# A helical minibinder against a putative aldolase, one side chain at a time

Our starting design was a minibinder of 64 residues that laid two helices against a putative 4-hydroxy-4-methyl-2-oxoglutarate aldolase from Comamonadaceae. Every structure here was predicted, and every verdict on binding was inferred from those models, with nothing measured.

The target: MLTIGPAFERPSIDLIEAYRHLPVATISDVLGPGHVMNASVRALRPGMRLLGAAYTLKLPPADNLGMHVAVREANAGDVIVAEQSGGALGAPVGEIMAMAAMHKGLAGIVLNGAVRDAEKLRAEPWPVFAACIYAQQCRKDGPAWLQTTIDCAGVTVHPGDLIVGDDDGVVVVPFASIASVAQEVVKKMEKESLRIASIAQGFISPAWLDAAIERAGLVLSVNQ

The starting binder: MPHKYSDQEVLSFEQTMLEFNRKFIEAGFKKDDKKRKKYPKKYQRAIATVDKARANNAAVDAAQ

This is the structural model for those sequences.
């Protein structure tokens, strides 16, 4: 049984582009806890960058029929966000799946699950994020759930949420918050740029450190 | 061999990109039609400058 949810709204291209150089870590700082996928989900190769609207997919442990359907149904610029529910007993994504998705114009794949053909996938700049590498092939019988709200790697993901990935992992920005989060992240990065320049001038400790030490209390250890 | 950009040059390009990103976002909130047309173009050019500088530096570093 394949289940497909209703049509969903995607963020505008301009709003997506506002995130092109925003770091996952800074986005996470602005959002607060609960928006970063489990740390096991990582870029397959350092420097891969994921950016696009979520096309959600839930798969069984060893069946990838739904992944084939998602590649066909997703729009160019989407990120397929997939949860391999119940564990990774086969790899839904290998070289051929990734080539199909890349030539469809998808922005990338994030899978809480397994990929295979790791040497080939790592050689391509097209972004793949995964939890593990495993050689076992999948069946093609279903079931699958497409375009529905899913839990993926510990984060609730709605279709159309913004997916951002870099070497620090993957963060999910709720659709309704995309503009306001971008604004706050840019403000935070502007402050960070000034702080970095001040460190280069020899100002090592942040201005708030003394007050924080006072609030925490400082006790000398007197062992011996 | 591609041009290697200094850390100061890269920082300057990044600061410009952040400024134009902020103005692009602000224009959207204020619904200012002139700024909503102007700053996406400025932001896109600033992105391209940062991307080129980072790509050039990566290529130079890999060749050494």
């Amino acid at each position: 049984m394949l289940t497909i949810g209703p049509a969903f709204e995607r963020p505008s291209i301009d709003l997506i582009e506002a995130y092109r150089h925003l770091p996952v870590a800074t986005i996470s700082d602005v959002l607060g806890p609960g928006h970063v996928m489990n740390a096991s989900v990582r870029a397959l190769r350092p420097g891969m960058r994921l950016l696009g609207a979520a096309y959600t997919l839930k798969l069984p442990p060893a069946d990838n029929l739904g992944m084939h359907v998602a590649v066909r149904e997703a729009n160019a610029g989407d990120v397929i966000v997939a949860e391999q529910s119940g564990g990774a007993l086969g790899a839904p994504v290998g070289e051929i799946m990734a080539m199909a998705a890349m030539h469809k114009g998808l922005a990338g794949i994030v899978l809480n699950g397994a990929v295979r053909d790791a040497e080939k996938l790592r050689a391509e700049p097209w972004p793949v994020f995964a939890a593990c590498i495993y050689a076992q092939q999948c069946r093609k019988d279903g079931p699958a759930w497409l375009q529905t709200t899913i839990d993926c790697a510990g984060v609730t993901v709605h279709p159309g949420d913004l997916i951002v990935g870099d070497d620090d992992g993957v963060v999910v920005v709720p659709f309704a918050s995309i503009a306001s989060v971008a604004q706050e992240v840019v403000k935070k990065m502007e402050k960070e740029s000034l702080r970095i320049a001040s460190i280069a001038q020899g100002f090592i400790s942040p201005a708030w450190l003394d007050a924080a030490i006072e609030r925490a209390g400082l006790v000398l250890s007197v062992n011996q | 061999m591609p041009h290697k950009y200094s850390d100061q040059e890269v920082l300057s390009f990044e600061q410009t990109m952040l400024e134009f990103n902020r103005k692009f976002i602000e224009a959207g909130f204020k619904k200012d039609d002139k700024k909503r047309k102007k700053y996406p173009k400025k932001y896109q050019r600033a992105i391209a400058t940062v991307d080129k500088a980072r790509a050039n530096n990566a290529a130079v570093d890999a060749a050494q």

The site joined two mostly helical stretches of the target, D14 to L22 and A179 to A197. The binder's first helix spanned both. On one side, its M17 rested on target H21, its F24 lay against target D14, and its N21 hydrogen-bonded to the backbone of target A18. On the other, binder L18, I25 and F29 covered the target helix from A179 to E190, while binder R22 formed a salt bridge with target E190 and binder Q15 hydrogen-bonded to target S193.

The second helix kept to the N-terminal stretch. Binder Y43 hydrogen-bonded to the backbone of target E17 and A18, and binder Q44 to target E17. Binder I47 leaned on target R20 and H21, and binder D51 and R54 made hydrogen bonds to that same histidine.

## The edge by target A179 and Q183

The first variant, F29I, was about as good a predicted binder as the start. The phenylalanine had touched target A179 and Q183, and the smaller isoleucine kept only Q183. The extra reach of the ring apparently mattered little, but with nothing gained, F29 stayed.

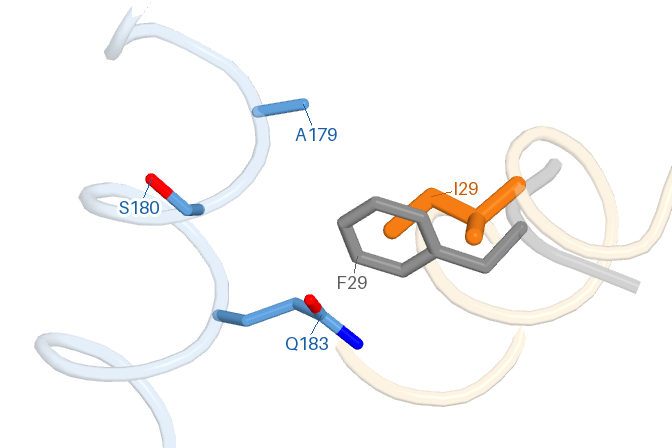
Binder change F29I beside target A179, S180 and Q183, with the old side chain in gray, the new one in orange and target residues in blue. Only one of the repeated predictions is pictured each time, with dashes for its possible hydrogen bonds; the text follows the consensus of the predictions, so the two can differ.

## The stretch from target D14 to H21

I47A, on the second helix, gave a better predicted binder. Isoleucine had lain against target R20 and H21, whereas alanine only grazed H21. Binder P40 came into contact with target D14, but hydrogen bonds were lost from binder Y43 to the target A18 backbone and from binder R54 to target H21. Those contacts did not readily explain the gain, though a small side chain may have let the helix settle more comfortably. This became the best design so far.

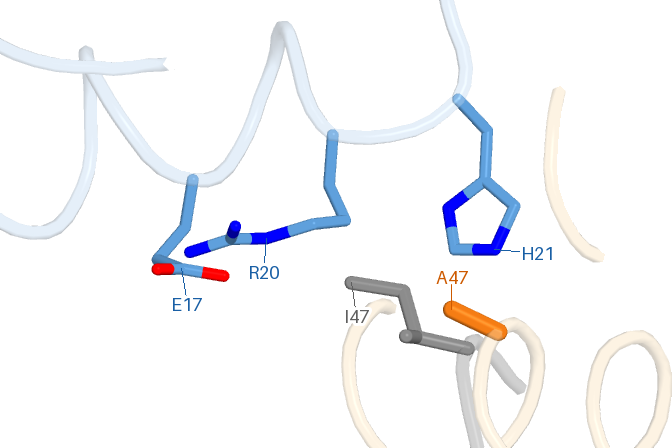
Binder change I47A, shown with target E17, R20 and H21.

On that background, P40K produced a far better predicted binder and was carried forward too. Like the proline, the lysine sat against target D14, but it also formed a salt bridge with it. Binder R36 paired with the same aspartate, and binder I25 picked up packing on target A18 as binder N21 and Y43 gave theirs up. Positive charge around an acidic residue was a likely reason, and removing a proline, which lacks a backbone NH, may also have helped the helix.

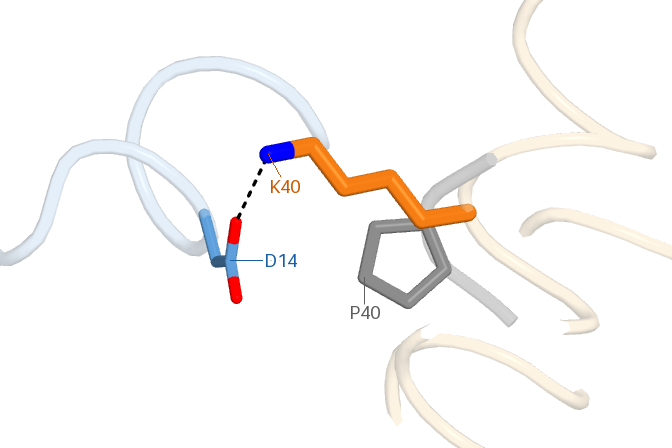
Binder change P40K next to target D14.

With M17H, the design became a far poorer predicted binder. Methionine had rested its flexible, nonpolar chain on target H21. With histidine there, the complex could not be modelled reliably, so there were no new contacts to interpret. Perhaps a shorter, more polar ring could not cover H21 in the same way. M17 was retained.

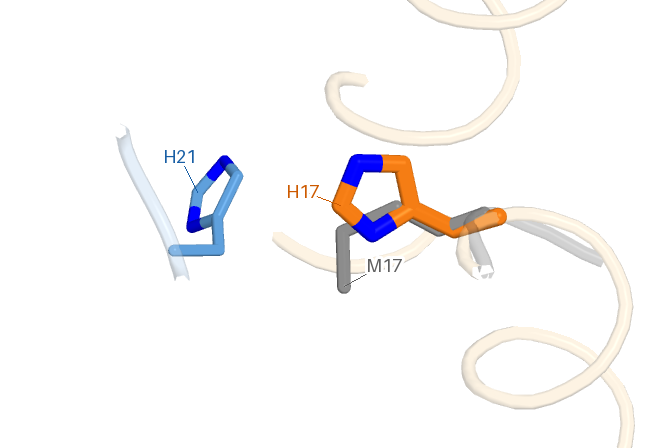
Binder change M17H with target H21.

## Hydrogen bonds at target S193 and E17

Q15Y, on the first helix, was a poorer predicted binder than the best design so far. The tyrosine traded glutamine's hydrogen bond to target S193 for packing against target E190 and L194. Meanwhile binder L11 came away from target S193 and A197, and binder R22 stopped packing on target E190. The ring seemed to find its place at its neighbours' expense.

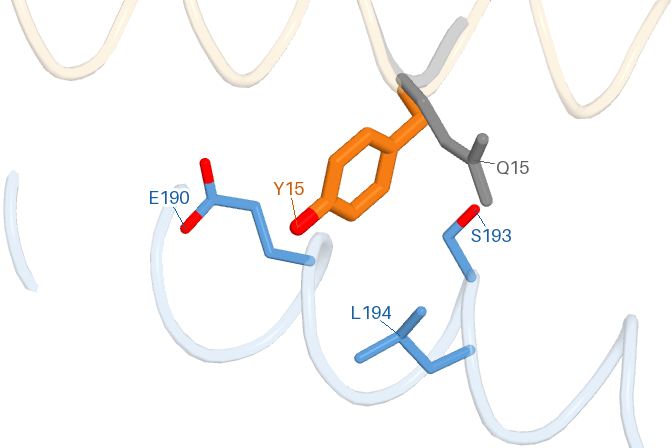
Binder change Q15Y among target E190, S193 and L194.

Over on the second helix, Y43E made for a far poorer predicted binder. Tyrosine had both lain against target E17 and hydrogen-bonded to its backbone, while glutamate made no lasting contact with the target. New packing elsewhere, including binder K40 on target E17, came with other losses. Glutamate probably lacked the reach, and its charge was ill suited to an acidic neighbour.

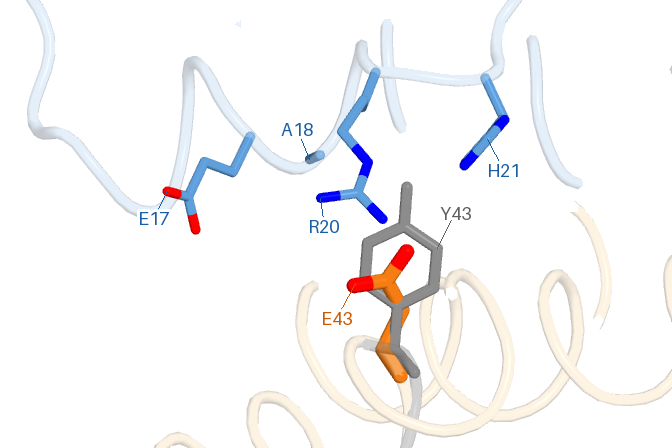
Binder change Y43E, with target E17, A18, R20 and H21.

Back on the first helix, Q15S yielded a far poorer predicted binder. Serine lost the hydrogen bond to target S193 and found no steady partner, and binder L11 again left target S193 and A197. So a larger and a smaller replacement had cost the same hydrogen bond and the same L11 packing, suggesting that glutamine's length and amide helped hold this end of the helix down. Both Q15 and Y43 remained.

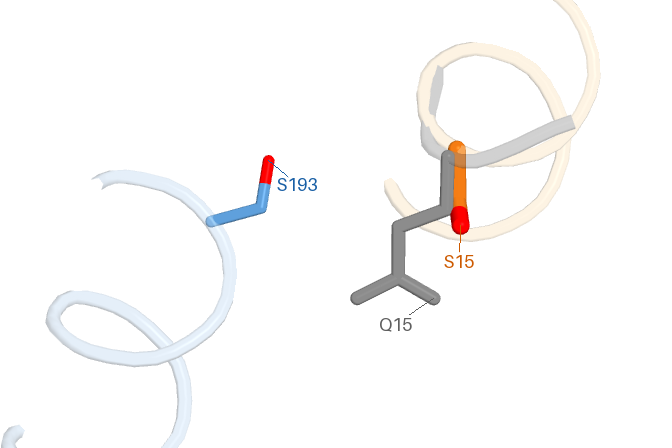
Binder change Q15S beside target S193.

## The carboxylates of target D14 and E190

K40R was a poorer predicted binder, and lysine stayed. Arginine packed against target D14 and formed a salt bridge with it, just as lysine had, so the contacts offered no explanation. Keeping the charge evidently did not make the two interchangeable.

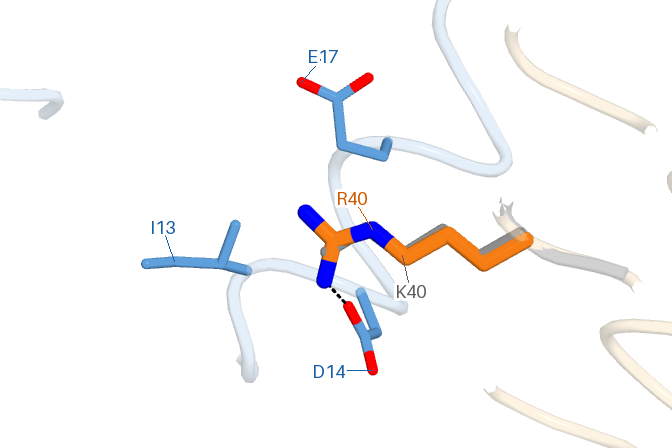
Binder change K40R near target I13, D14 and E17.

E19D left predicted binding essentially unchanged and was not kept. The binder's glutamate had only brushed target E190, and the aspartate put its negative charge close to that residue. Binder R22 lost its packing on target E190, while binder A47 gained some on target H21. Any repulsion was apparently small or offset.

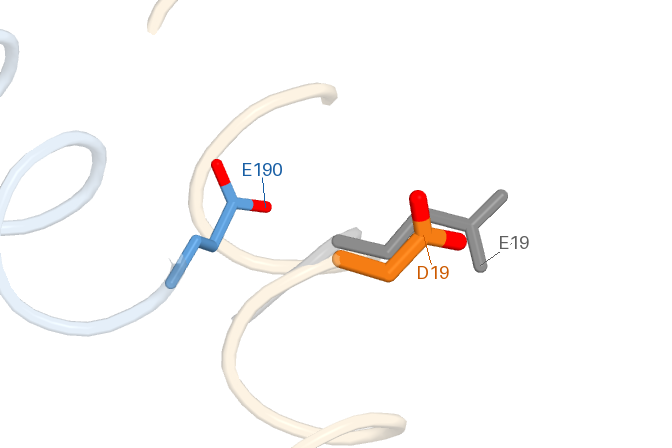
Binder change E19D opposite target E190.

One turn along the first helix, R22F gave a far poorer predicted binder. Arginine had lain along target E190 and paired with its charge, whereas phenylalanine lay on target Q183, V186 and K187. Binder F29 gained target S180, but binder L11 lost target S193 and A197, and binder Y43 no longer packed on target E17. Added nonpolar contact seemed no substitute for the salt bridge, which may have helped position the whole binder. R22 stayed.

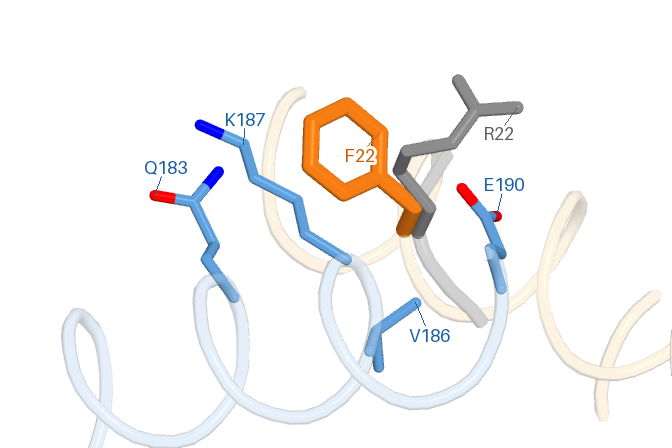
Binder change R22F with target Q183, V186, K187 and E190.

## The surface around target E17 and A18

The F24L variant was a far poorer predicted binder. In the best design so far, the phenylalanine covered target D14 and A18, but leucine held no stable contact. Binder N21 regained packing on target A18, while binder Y43 and D51 lost theirs on target E17 and H21, respectively. Both side chains were hydrophobic, so the ring's reach and flat shape were probably what counted.

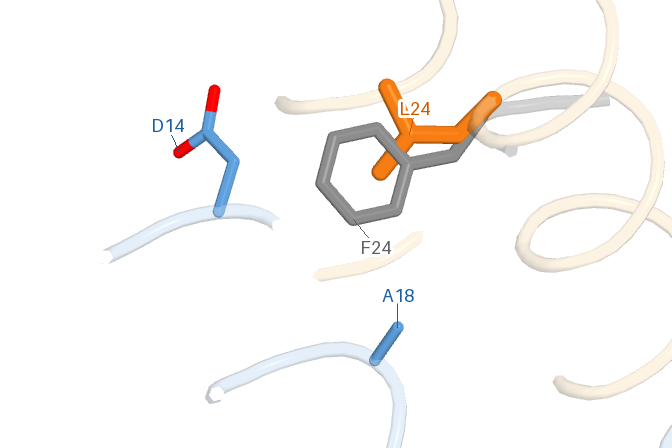
Binder change F24L alongside target D14 and A18.

Q44R resulted in a poorer predicted binder. Glutamine by then scarcely touched target E17, and arginine both packed against it and formed a salt bridge. Binder D51 also gained a salt bridge, to target R20, but stopped packing on target H21. That loss may have mattered, although the contacts did not settle the question. Counting salt bridges would have misled us here.

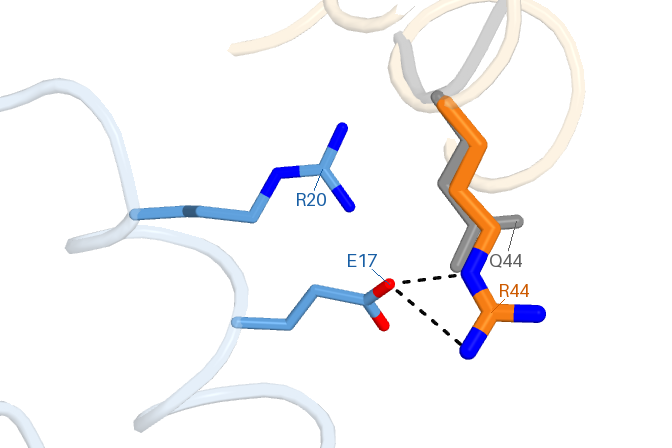
Binder change Q44R with target E17 and R20.

Y43R turned the design into a far poorer predicted binder. Where tyrosine had held target E17 by packing and a backbone hydrogen bond, arginine left no trustworthy placement of the binder. Neither charge had worked at this position, which pointed to a need for tyrosine's ring, its hydroxyl, or both.

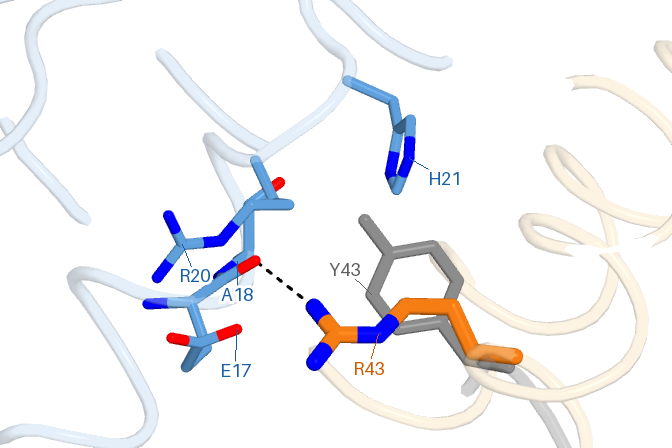
Binder change Y43R, shown with target E17, A18, R20 and H21.

From A47R came a far poorer predicted binder. In place of alanine's light touch on target H21, arginine pressed on target R20 and H21 and formed a salt bridge with target E17, but it also brought positive charge close to R20. Binder Y43 and D51 lost their packing on target E17 and H21. Since alanine had also beaten isoleucine, bulk looked unwelcome here, perhaps compounded by repulsion. The best design so far still carried only P40K/I47A.

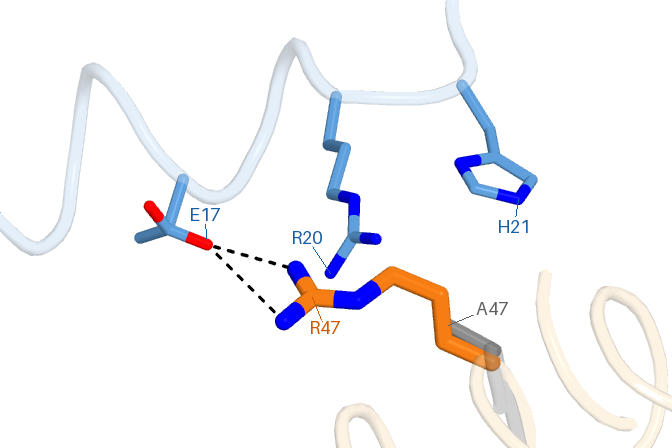
Binder change A47R among target E17, R20 and H21.

## The rim beside target E190

E19H was neither a better nor a poorer predicted binder. Histidine skimmed target E190 just as glutamate had, and removing the negative charge brought no evident benefit.

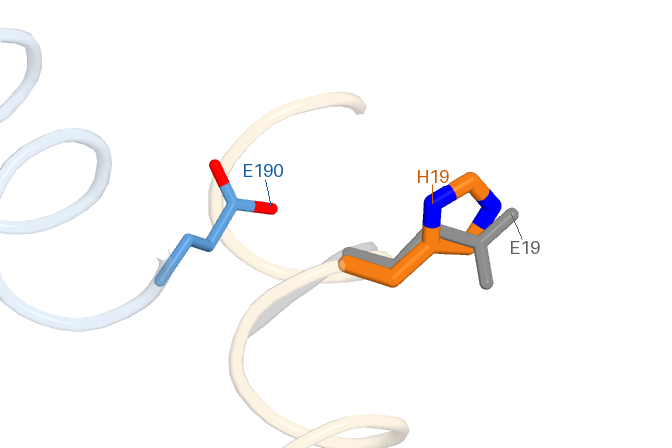
Binder change E19H next to target E190.

With E19F, predicted binding was again about level. The phenylalanine, too, hardly reached target E190. Acidic, polar and aromatic side chains had all fared alike, presumably because this position lay at the fringe of the interface. E19 was left in place.

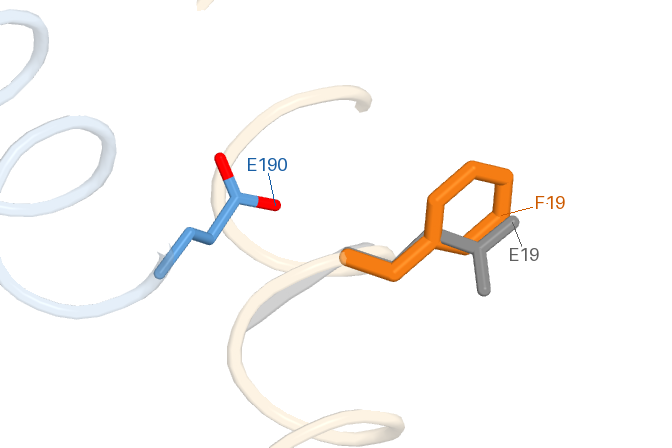
Binder change E19F beside target E190.

## The patch at target D14 and L15

G28M, on the first helix, made a better predicted binder and became the best design so far. Glycine had made no consistent contact with the target, while methionine reached target D14 and L15. Binder F24 also gained packing on target E17, and binder Q44 hydrogen-bonded to it. The new side chain plausibly filled unused space, and methionine's greater tendency to form a helix may have contributed.

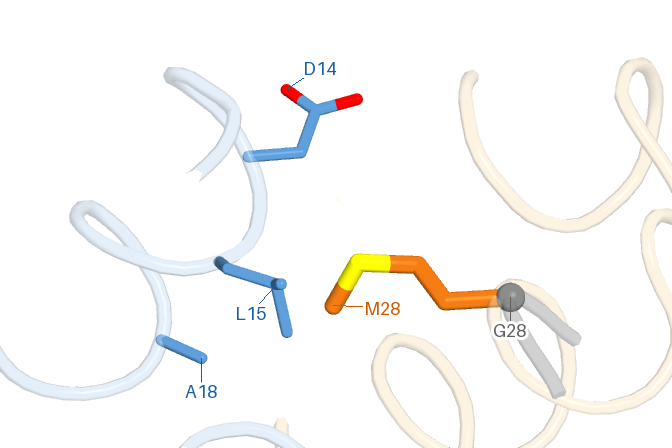
Binder change G28M with target D14, L15 and A18.

## The interface as a whole

The best design overall carried G28M/P40K/I47A. It was a far better predicted binder than the start, and its interface was modelled with confidence.

Its sequence: MPHKYSDQEVLSFEQTMLEFNRKFIEAMFKKDDKKRKKYKKKYQRAAATVDKARANNAAVDAAQ

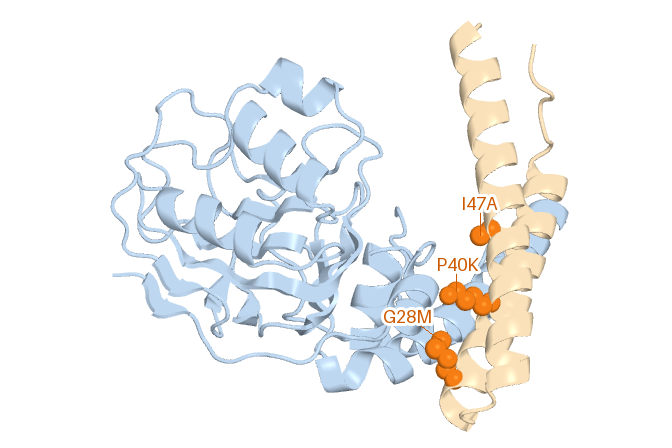
The whole final complex, with the target in pale blue, the binder in pale orange and the side chains that differ from the start as orange spheres.

So what did this target want from a binder? Along its C-terminal stretch, the predictions favored glutamine at binder position 15, to hydrogen-bond with target S193, and arginine at 22, to pair with target E190. Binder L11, L18, N21 and I25 also lined the interface, though no variant tested them. Binder position 29 accepted either of the hydrophobic residues tried, and position 19 was indifferent to the changes made.

Along the target's N-terminal stretch, the predictions favored surrounding D14 with the binder's phenylalanine at 24, methionine at 28 and lysine at 40, joined by binder R36. They favored tyrosine at binder position 43 against target E17 and its backbone, and, facing target H21, methionine at binder position 17 and a small alanine at 47.

They disfavored bulk at binder position 47, a charged residue at 43, proline or arginine at 40, and arginine at 44. They also went against histidine at 17, leucine at 24, serine at 15, and aromatic rings in place of the polar anchors at 15 and 22. In these models, a new contact tended to pay when it left the neighbouring anchors seated.